Target, a Lysozyme inhibitor LprI-like N-terminal domain-containing protein from Legionella: MKFYKTYFLVVFFSIATSLHAEKYQYNGNCKFIGNVENFKHCLDEELVLYDRELNDLYKSYFNNKPSKYLRKAETSWIKFKEDDCDYIAAEVNGGSYYDVIYKACLINKTKVRINDLKRSFFFFGWFKNIKK
Starting antibody, VH and VL: VH: EVQLQQSGVELVRAGSSVKMSCKASGYIFTFYYMNWVKQRPGQGLEWIGYNDMYNGNTAYNEKFKGKTTLTVDKSSSTAYMQLRSLTSEDSAVYFCARSYRYPGPGAFDYWGQGTTLTVSS VL: DIQMTQIPSSLSASLGDRVSISCRASQDIYKKLNWYQQKPDGTIKLLIYFASLLESGVPSRFSGSGSGTDYSLTISNLEQEDIATYFCQQSLSKPTTFGGGTKLEIK

Co-folded model of the target and the binder:
Amino acid sequence: MKFYKTYFLVVFFSIATSLHAEKYQYNGNCKFIGNVENFKHCLDEELVLYDRELNDLYKSYFNNKPSKYLRKAETSWIKFKEDDCDYIAAEVNGGSYYDVIYKACLINKTKVRINDLKRSFFFFGWFKNIKK
Amino acid sequence: EVQLQQSGVELVRAGSSVKMSCKASGYIFTFYYMNWVKQRPGQGLEWIGYNDMYNGNTAYNEKFKGKTTLTVDKSSSTAYMQLRSLTSEDSAVYFCARSYRYPGPGAFDYWGQGTTLTVSS
Amino acid sequence: DIQMTQIPSSLSASLGDRVSISCRASQDIYKKLNWYQQKPDGTIKLLIYFASLLESGVPSRFSGSGSGTDYSLTISNLEQEDIATYFCQQSLSKPTTFGGGTKLEIK
Repeated sequence: MKFYKTYFLVVFFSIATSLHAEKYQYNGNCKFIGNVENFKHCLDEELVLYDRELNDLYKSYFNNKPSKYLRKAETSWIKFKEDDCDYIAAEVNGGSYYDVIYKACLINKTKVRINDLKRSFFFFGWFKNIKK
Repeated sequence: EVQLQQSGVELVRAGSSVKMSCKASGYIFTFYYMNWVKQRPGQGLEWIGYNDMYNGNTAYNEKFKGKTTLTVDKSSSTAYMQLRSLTSEDSAVYFCARSYRYPGPGAFDYWGQGTTLTVSS
Repeated sequence: DIQMTQIPSSLSASLGDRVSISCRASQDIYKKLNWYQQKPDGTIKLLIYFASLLESGVPSRFSGSGSGTDYSLTISNLEQEDIATYFCQQSLSKPTTFGGGTKLEIK
């Protein structure tokens, strides 16, 4: 009887801690080397570069085939990234690091969005090949 | 497709007030600040302040606090700048210019055509 | 306030020339520097943002460089339409501030 209870708790606890540990992660290339100010400026530069890459993708797709649906998706995604990153940064409980966490979050979301857009164009290519 | 259309030329007497407008079109104006910039003849550019077009909040250059009031009308996508207690030093071209309200390069990527203000004694 | 010193204040060059305009900040601005062109009719447009990134639709003969306190705008192969006044702007801190401008004329 005691063995089933102990085994059940260990398995259940491991699953819960794994799901909780993946809530937030910076996935960029800036390194924190004991200087918060330099880290913030690295994040600023990284964000500008990814934002340009994303905007270039939108422009490339819009120039090739203008779409009110793509424009609407862009608008909705901008609202989402800002609100979600505000939520994530607010969980750090404010202070001098709110700004850092907010920018790191924006970088992560922008990188994910770039990949999602590229996958969407791969899907269009797949669909055209089916029609052949 | 982005346009910032400013109100027309203003000729006003010293001591009075003036209110000029900047109407935005072709973009989601609540994603941006609306900035105002002063240029006196033969001189550089001087930032006055902005409205956050999402919530109406303002930031001012300290030099222009007390001189200026920045407001927005969300329903018409229009920003307003009021200048009070006008003097000859207020004679200038005034630009509106947008900037992205979220983290980024802080650049003014689209500008209105400018409103010329002449203050007579 | 961050002061922006722009030199030269005026510049005269020939068509096809390569010209450079300097902008110095009173402190490190971490590449948060933008360049603008004001045409003779008074209209203003963004050329370069974040020190070196070319705005969409701007000819590739415009380029920007720099870091720290020292930045430059270079125009290669000067064309008639490049007659304008050029301004730098720091966007690191409020109030955002502009250089004094460089008036470019063609000989």

The antibody sits on a helical face of the target. That face is mixed: Leu47, Val48, Leu49, Ile78 and Leu106 offer greasy surface, Asp44, Glu45, Asp51, Glu82 and Asp83 bring negative charge, and Arg52, Lys59 and Lys79 add positive charge. In the starting model, VH reached Thr75, Ile78, Glu82, Tyr102 and Leu106, while VL covered the stretch from His41 to Lys59. Residues are numbered straight along each chain, not by an antibody scheme. Both the structures and the outcomes below are computed; nobody has measured binding here, so every verdict is a prediction.

Trial 1 made two changes in CDR-L2 of VL: valine in place of Phe50 and aspartate in place of Leu53. The pair is expected to be a much weaker binder, so the start remained the current lead. Phe50 had packed against the target's Glu45 and Val48, and Leu53 against its Leu49 and Arg52. With both changed, the model no longer placed the antibody with confidence, so no new contacts can be read. A likely reason is lost hydrophobic surface, since valine is smaller than phenylalanine and aspartate is charged.

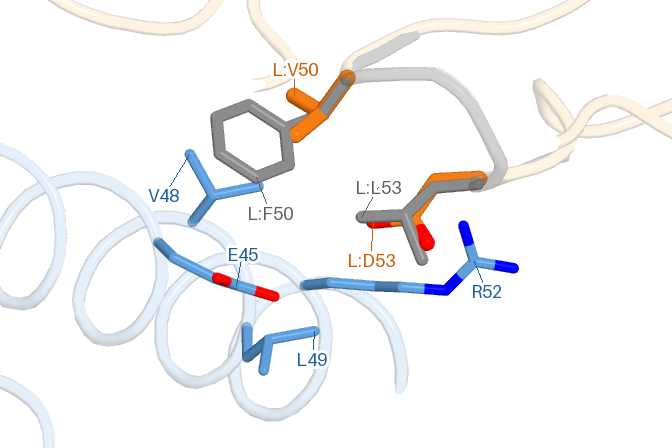
Valine in place of VL Phe50 and aspartate in place of VL Leu53, laid onto the earlier design's pose, with the old side chains gray, the new ones orange and the target's Glu45, Val48, Leu49 and Arg52 blue. In every panel, a dashed line is a polar contact in that particular model; the text counts only contacts that most of the models share.

Trial 2 put threonine in place of Pro103 in CDR-H3 of VH and phenylalanine in place of VL Leu53. The predicted effect is strongly negative, and the lead did not change. Pro103 had rested on the target's Tyr102 and Leu106, and Leu53 on Leu49 and Arg52. Again the variant had no dependable placement. Threonine is more polar than proline, which may suit Leu106 less well. Phenylalanine is still hydrophobic, so polarity cannot be the objection to it; whether its bulk was a problem is left open.

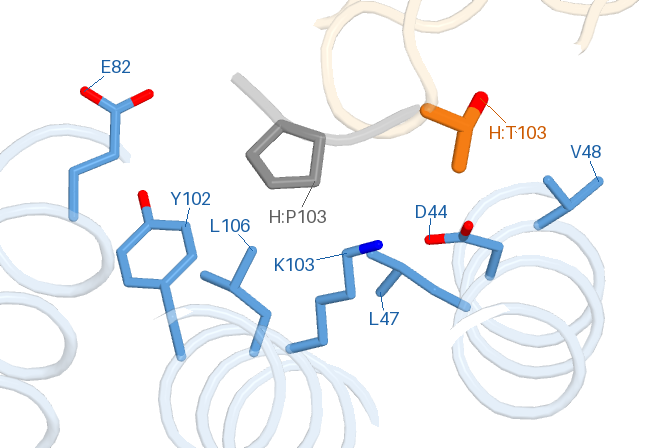
Threonine in place of VH Pro103, near the target's Leu47, Val48, Tyr102 and Leu106.

Trial 3 stayed in VL, with tyrosine in place of Lys32 in CDR-L1 and methionine in place of Tyr49, a framework residue. By the model, this version is far less likely to bind, and the start was kept. Lys32 had formed a salt bridge with the target's Asp44, while Tyr49 had packed on Val48 and hydrogen-bonded to Arg52. The new contacts could not be resolved. Neither replacement carries a positive charge, so the loss of Lys32's attraction to Asp44 probably hurt, though the trial cannot separate the two changes.

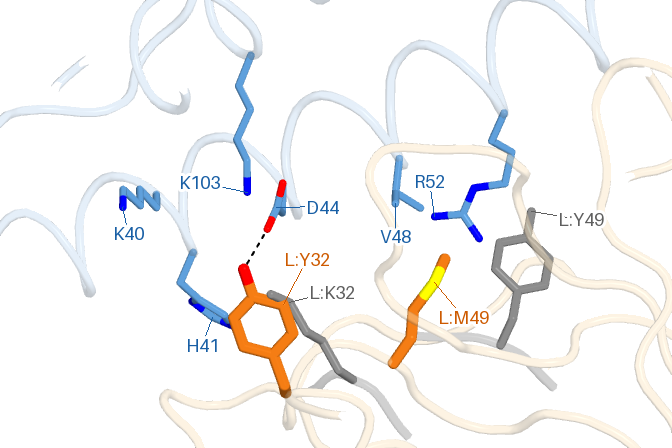
Tyrosine in place of VL Lys32 and methionine in place of VL Tyr49, near the target's His41, Asp44, Val48 and Arg52.

Trial 4 changed three positions in CDR-L2: leucine in place of Phe50, valine in place of Leu53 and tyrosine in place of Ser56. The triple change is predicted to be very harmful, leaving the start in the lead. Phe50 and Leu53 had the packing roles described above, and Ser56 had hydrogen-bonded to the target's Lys59. Once more the model settled on no reliable arrangement. Leucine and valine are both hydrophobic, so greasy character alone was evidently not enough; the missing aromatic ring at position 50 may be part of the reason.

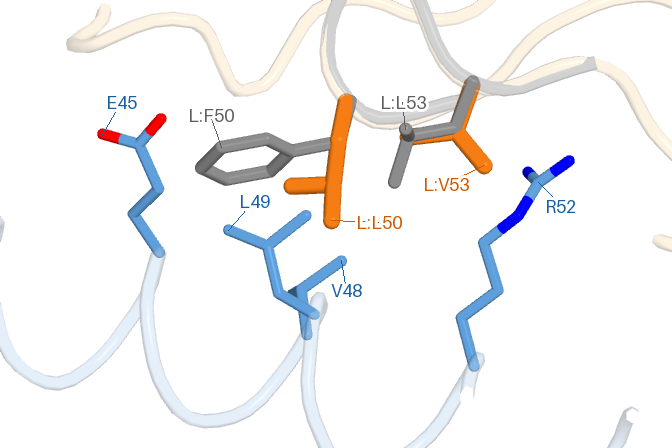
Leucine in place of VL Phe50 and valine in place of VL Leu53, laid onto the earlier design's pose, near the target's Glu45, Val48, Leu49 and Arg52.

Trial 5 turned to VH: lysine in place of Tyr54 in CDR-H2, and, in CDR-H3, lysine in place of Tyr100 and proline in place of Gly104. This is a better predicted binder, and it became the current lead. Tyr54 had made no lasting contact, and Tyr100 only brushed the target's Ile78 and Lys81. The new Lys54 formed a salt bridge with Asp83, and Lys100 formed one with Asp51. Pro104 made only slight contact with Asp44, where Gly104 had lightly met Val48. The whole pose shifted too: VH Arg101 gained a salt bridge with Glu82, VH Tyr102 reached Leu106, and Pro103 exchanged the target's Tyr102 and Leu106 for Leu47. The added positive charge facing acidic residues probably helped, but the three changes were not tested apart.

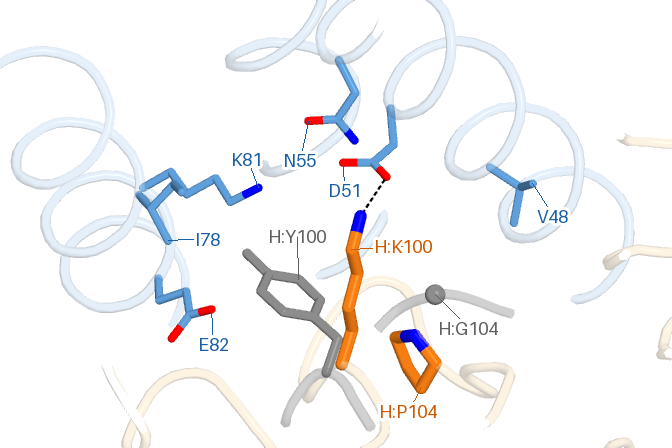
Lysine in place of VH Tyr100 and proline in place of VH Gly104, near the target's Val48, Asp51, Ile78 and Glu82.

Trial 6 placed serine at VH Lys54, glutamine at VL Leu53 and glutamate at VL Ser56. The result is expected to be a weaker binder, so the lead from trial 5 stood. Ser54 held no steady contact, where Lys54 had paired with the target's Asp83. Gln53 hydrogen-bonded to Arg52 but gave up the packing on Leu49 and Arg52. Glu56 looked good on paper, packing on Lys59 and forming a salt bridge with it. That gain did not rescue the set; losing the charge opposite Asp83 is one plausible reason.

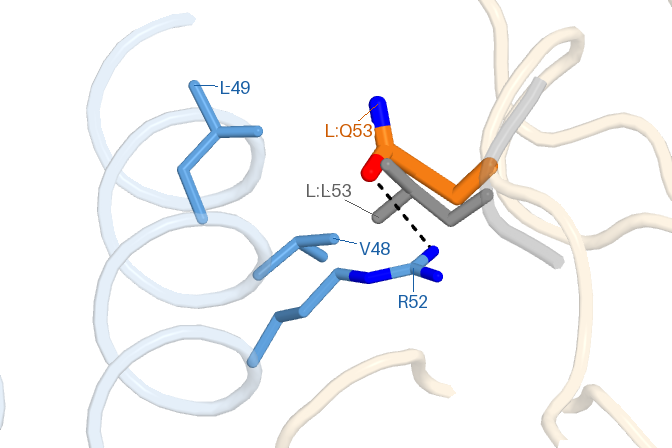
Glutamine in place of VL Leu53, near the target's Val48, Leu49 and Arg52.

Trial 7 combined leucine in place of VH Pro103, leucine in place of VL Tyr30 in CDR-L1, and tryptophan in place of VL Tyr49. It is a far poorer predicted binder, and the lead held. Here the contacts could be read. Leu103 kept the target's Leu47 and Asp51 but lost Val48, and Leu30 still packed on His41. Trp49 still covered Val48 but lost the hydrogen bond to Arg52, which may have been costly. VL Leu53 also came away from Leu49, while VH Lys54 picked up a salt bridge with Asp86.

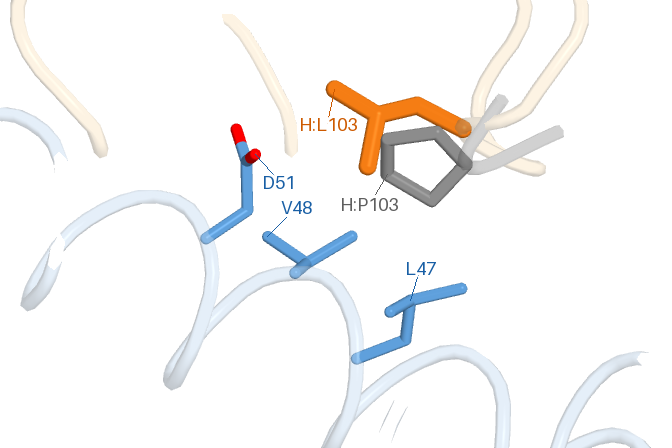
Leucine in place of VH Pro103, near the target's Leu47, Val48 and Asp51.

Trial 8 introduced arginine in place of VH Tyr102 in CDR-H3, aspartate in place of VL Tyr30 and valine in place of VL Lys32. By the model it is much less likely to bind, and nothing was carried forward. VH Tyr102 had packed on the target's own Tyr102 and on Leu106; VL Tyr30 had covered His41; VL Lys32 had hydrogen-bonded to His41 and paired with Asp44. No trustworthy pose remained. Valine has no charge with which to answer Asp44, a likely contributor among the three.

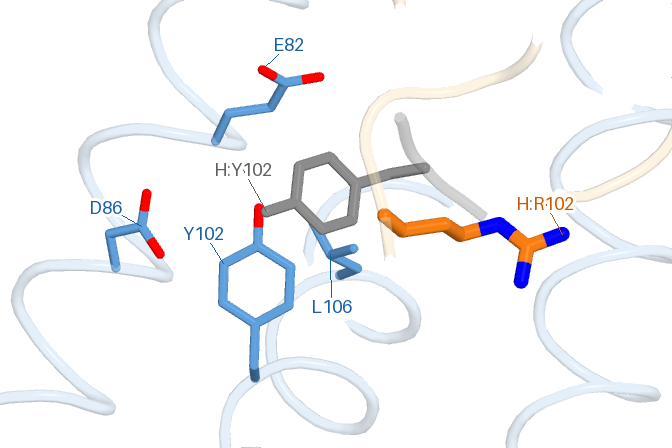
Arginine in place of VH Tyr102, laid onto the earlier design's pose, near the target's Glu82, Asp86, Tyr102 and Leu106.

Trial 9 tried isoleucine in place of VL Tyr30 and threonine in place of VL Ser56. The pair is predicted to be harmful, though not drastically, and the lead stayed put. Ile30 still packed on the target's His41. Thr56 kept the hydrogen bond to Lys59 and added packing there, and VH Lys54 gained a salt bridge with Asp86. The contact list therefore does not explain the decline. Isoleucine lacks tyrosine's aromatic ring, which may matter beside His41.

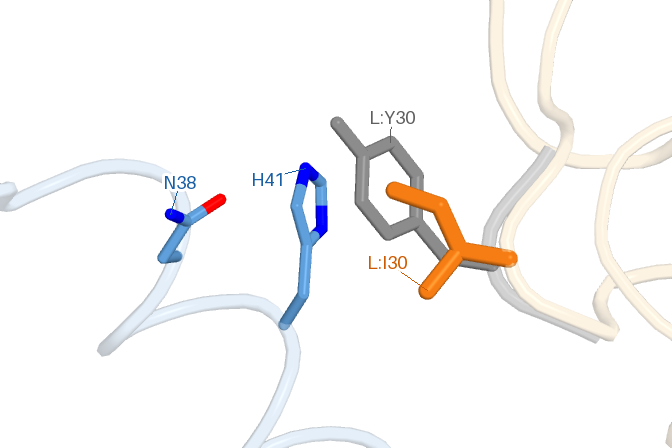
Isoleucine in place of VL Tyr30, near the target's Asn38 and His41.

Trial 10 used valine in place of VH Phe31 in CDR-H1, histidine in place of VH Arg101 in CDR-H3 and aspartate in place of VL Tyr49. A much weaker binder is expected, and the lead was unchanged. Val31 kept the target's Ile78 and Lys79 but lost Thr75. His101 made a hydrogen bond to Glu82 in place of Arg101's salt bridge. Asp49 had only a faint touch on Val48 and no hydrogen bond to Arg52. Contacts thinned at all three positions, which probably explains the drop without singling one out.

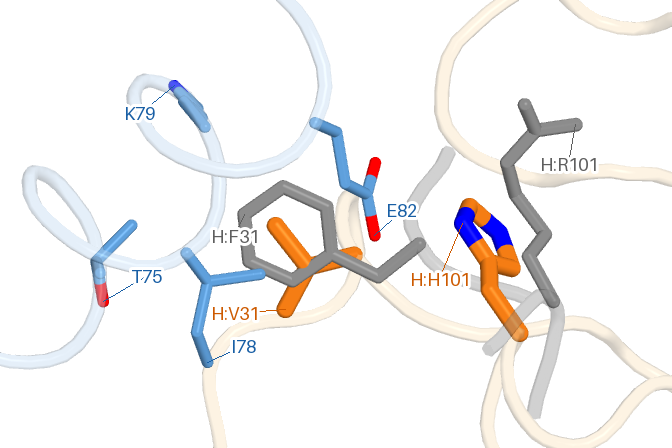
Valine in place of VH Phe31 and histidine in place of VH Arg101, near the target's Thr75, Ile78, Lys79 and Glu82.

Trial 11 set isoleucine in place of VL Lys31 in CDR-L1 and valine in place of VL Leu92 in CDR-L3. The predicted effect is negative, so neither change was kept. Ile31 packed on the target's Glu45, but Lys31's salt bridge with it was gone. Position 92 grazed His41 both before and after. The lost charge pairing is the likelier cause.

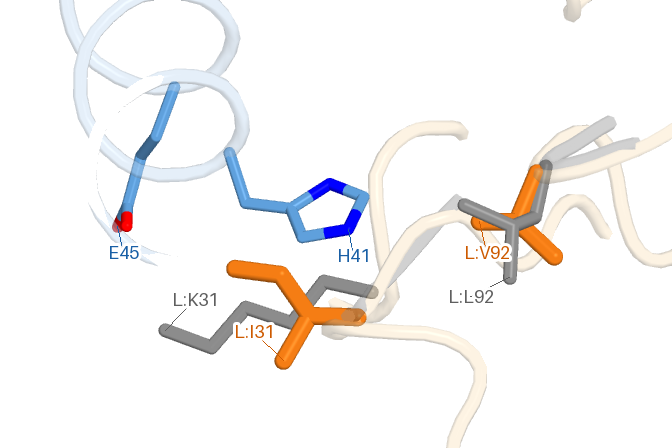
Isoleucine in place of VL Lys31 and valine in place of VL Leu92, near the target's His41 and Glu45.

Trial 12 brought histidine in place of VH Phe31, phenylalanine in place of VH Tyr102 and tyrosine in place of VL Lys32. This is a poorer predicted binder, and the lead survived. His31 kept the target's Thr75 and Ile78 but not Lys79. Phe102 held Leu106 and met Asp51, but left the target's Tyr102. Tyr32 packed on His41 and Asp44 and hydrogen-bonded to both, yet could not replace the salt bridge with Asp44. That missing charge may outweigh the extra contacts.

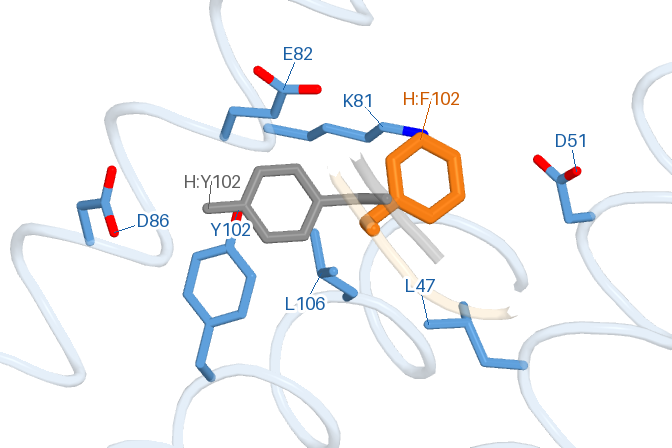
Phenylalanine in place of VH Tyr102, near the target's Asp51, Glu82, Tyr102 and Leu106.

Trial 13 paired glutamate in place of VH Pro104 with aspartate in place of VL Leu92. Together they are predicted to be harmless, making little difference either way, and the lead was retained. Pro104 had only lightly met the target's Asp44, and Glu104 made no stable contact; Asp92 grazed His41 much as Leu92 had. Both positions probably carried little of the interface in this pose.

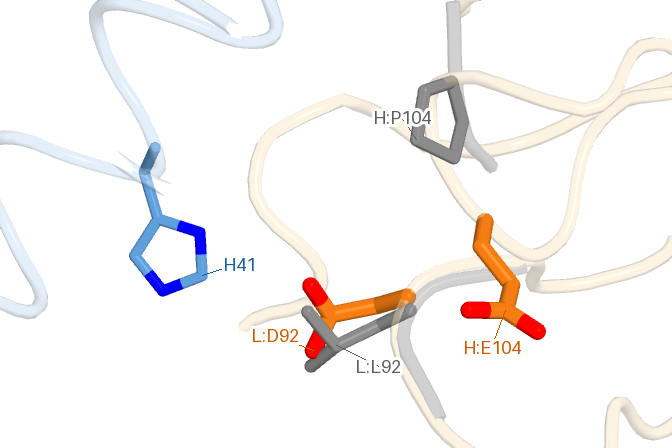
Glutamate in place of VH Pro104 and aspartate in place of VL Leu92, near the target's His41.

Trial 14 joined valine in place of VH Ile28 in CDR-H1 with asparagine in place of VL Leu92. The pair is predicted to be helpful, and it became the current lead. The contacts do not show why: Val28 touched the target's Thr75 more lightly than Ile28 had, and Asn92 made the same faint contact with His41 as Leu92.

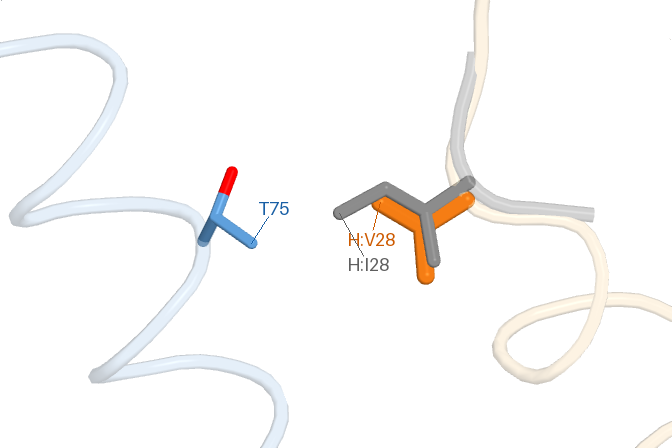
Valine in place of VH Ile28, near the target's Thr75.

The best design overall came from trial 14, and it keeps the three VH changes from trial 5: VH: EVQLQQSGVELVRAGSSVKMSCKASGYVFTFYYMNWVKQRPGQGLEWIGYNDMKNGNTAYNEKFKGKTTLTVDKSSSTAYMQLRSLTSEDSAVYFCARSKRYPPPGAFDYWGQGTTLTVSS VL: DIQMTQIPSSLSASLGDRVSISCRASQDIYKKLNWYQQKPDGTIKLLIYFASLLESGVPSRFSGSGSGTDYSLTISNLEQEDIATYFCQQSNSKPTTFGGGTKLEIK

It is predicted to be a far stronger binder than the start, with moderate confidence in its modelled interface. VH Lys54 now pairs with both Glu82 and Asp83, and VH Pro104 packs on Val48.

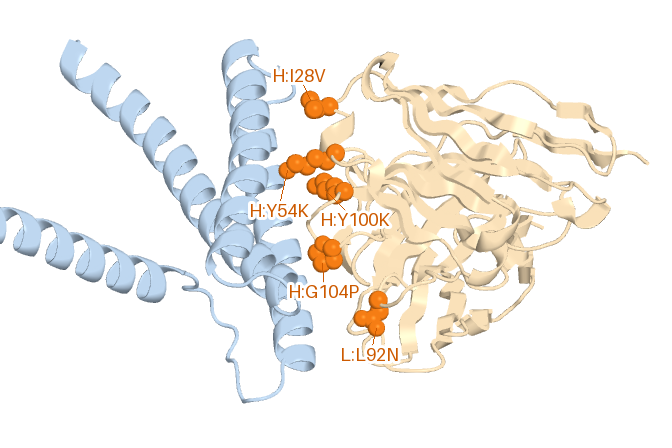
The whole final complex, with the target in pale blue, the antibody in pale orange and the side chains that differ from the start as orange spheres.

What the predictions favor for this target is positive charge facing its acidic residues, set around a well-filled hydrophobic center. In VH, that means lysine at 54 and 100 and arginine at 101, opposite Glu82, Asp83 and Asp51. In VL, it means lysine at 31 and 32, opposite Glu45 and Asp44; every uncharged replacement tried there came in a losing set. For the center, they favor keeping VL Phe50 and Leu53 over Val48 and Leu49, and VH Pro103 near Leu47 and Val48. VL Tyr49 appears valuable for both packing and its hydrogen bond to Arg52, and VL Tyr30 for its aromatic cover of His41. VH Phe31 and Tyr102 are also best left alone, on this evidence. VL Ser56 already serves Lys59, and extra contacts there never came with a better outcome.

The things to avoid are trading away those charges, or assuming that any hydrophobic side chain will do in the center. VH 104 and VL 92 look more tolerant. Most of these changes were tested in groups, so the advice for any single position remains tentative.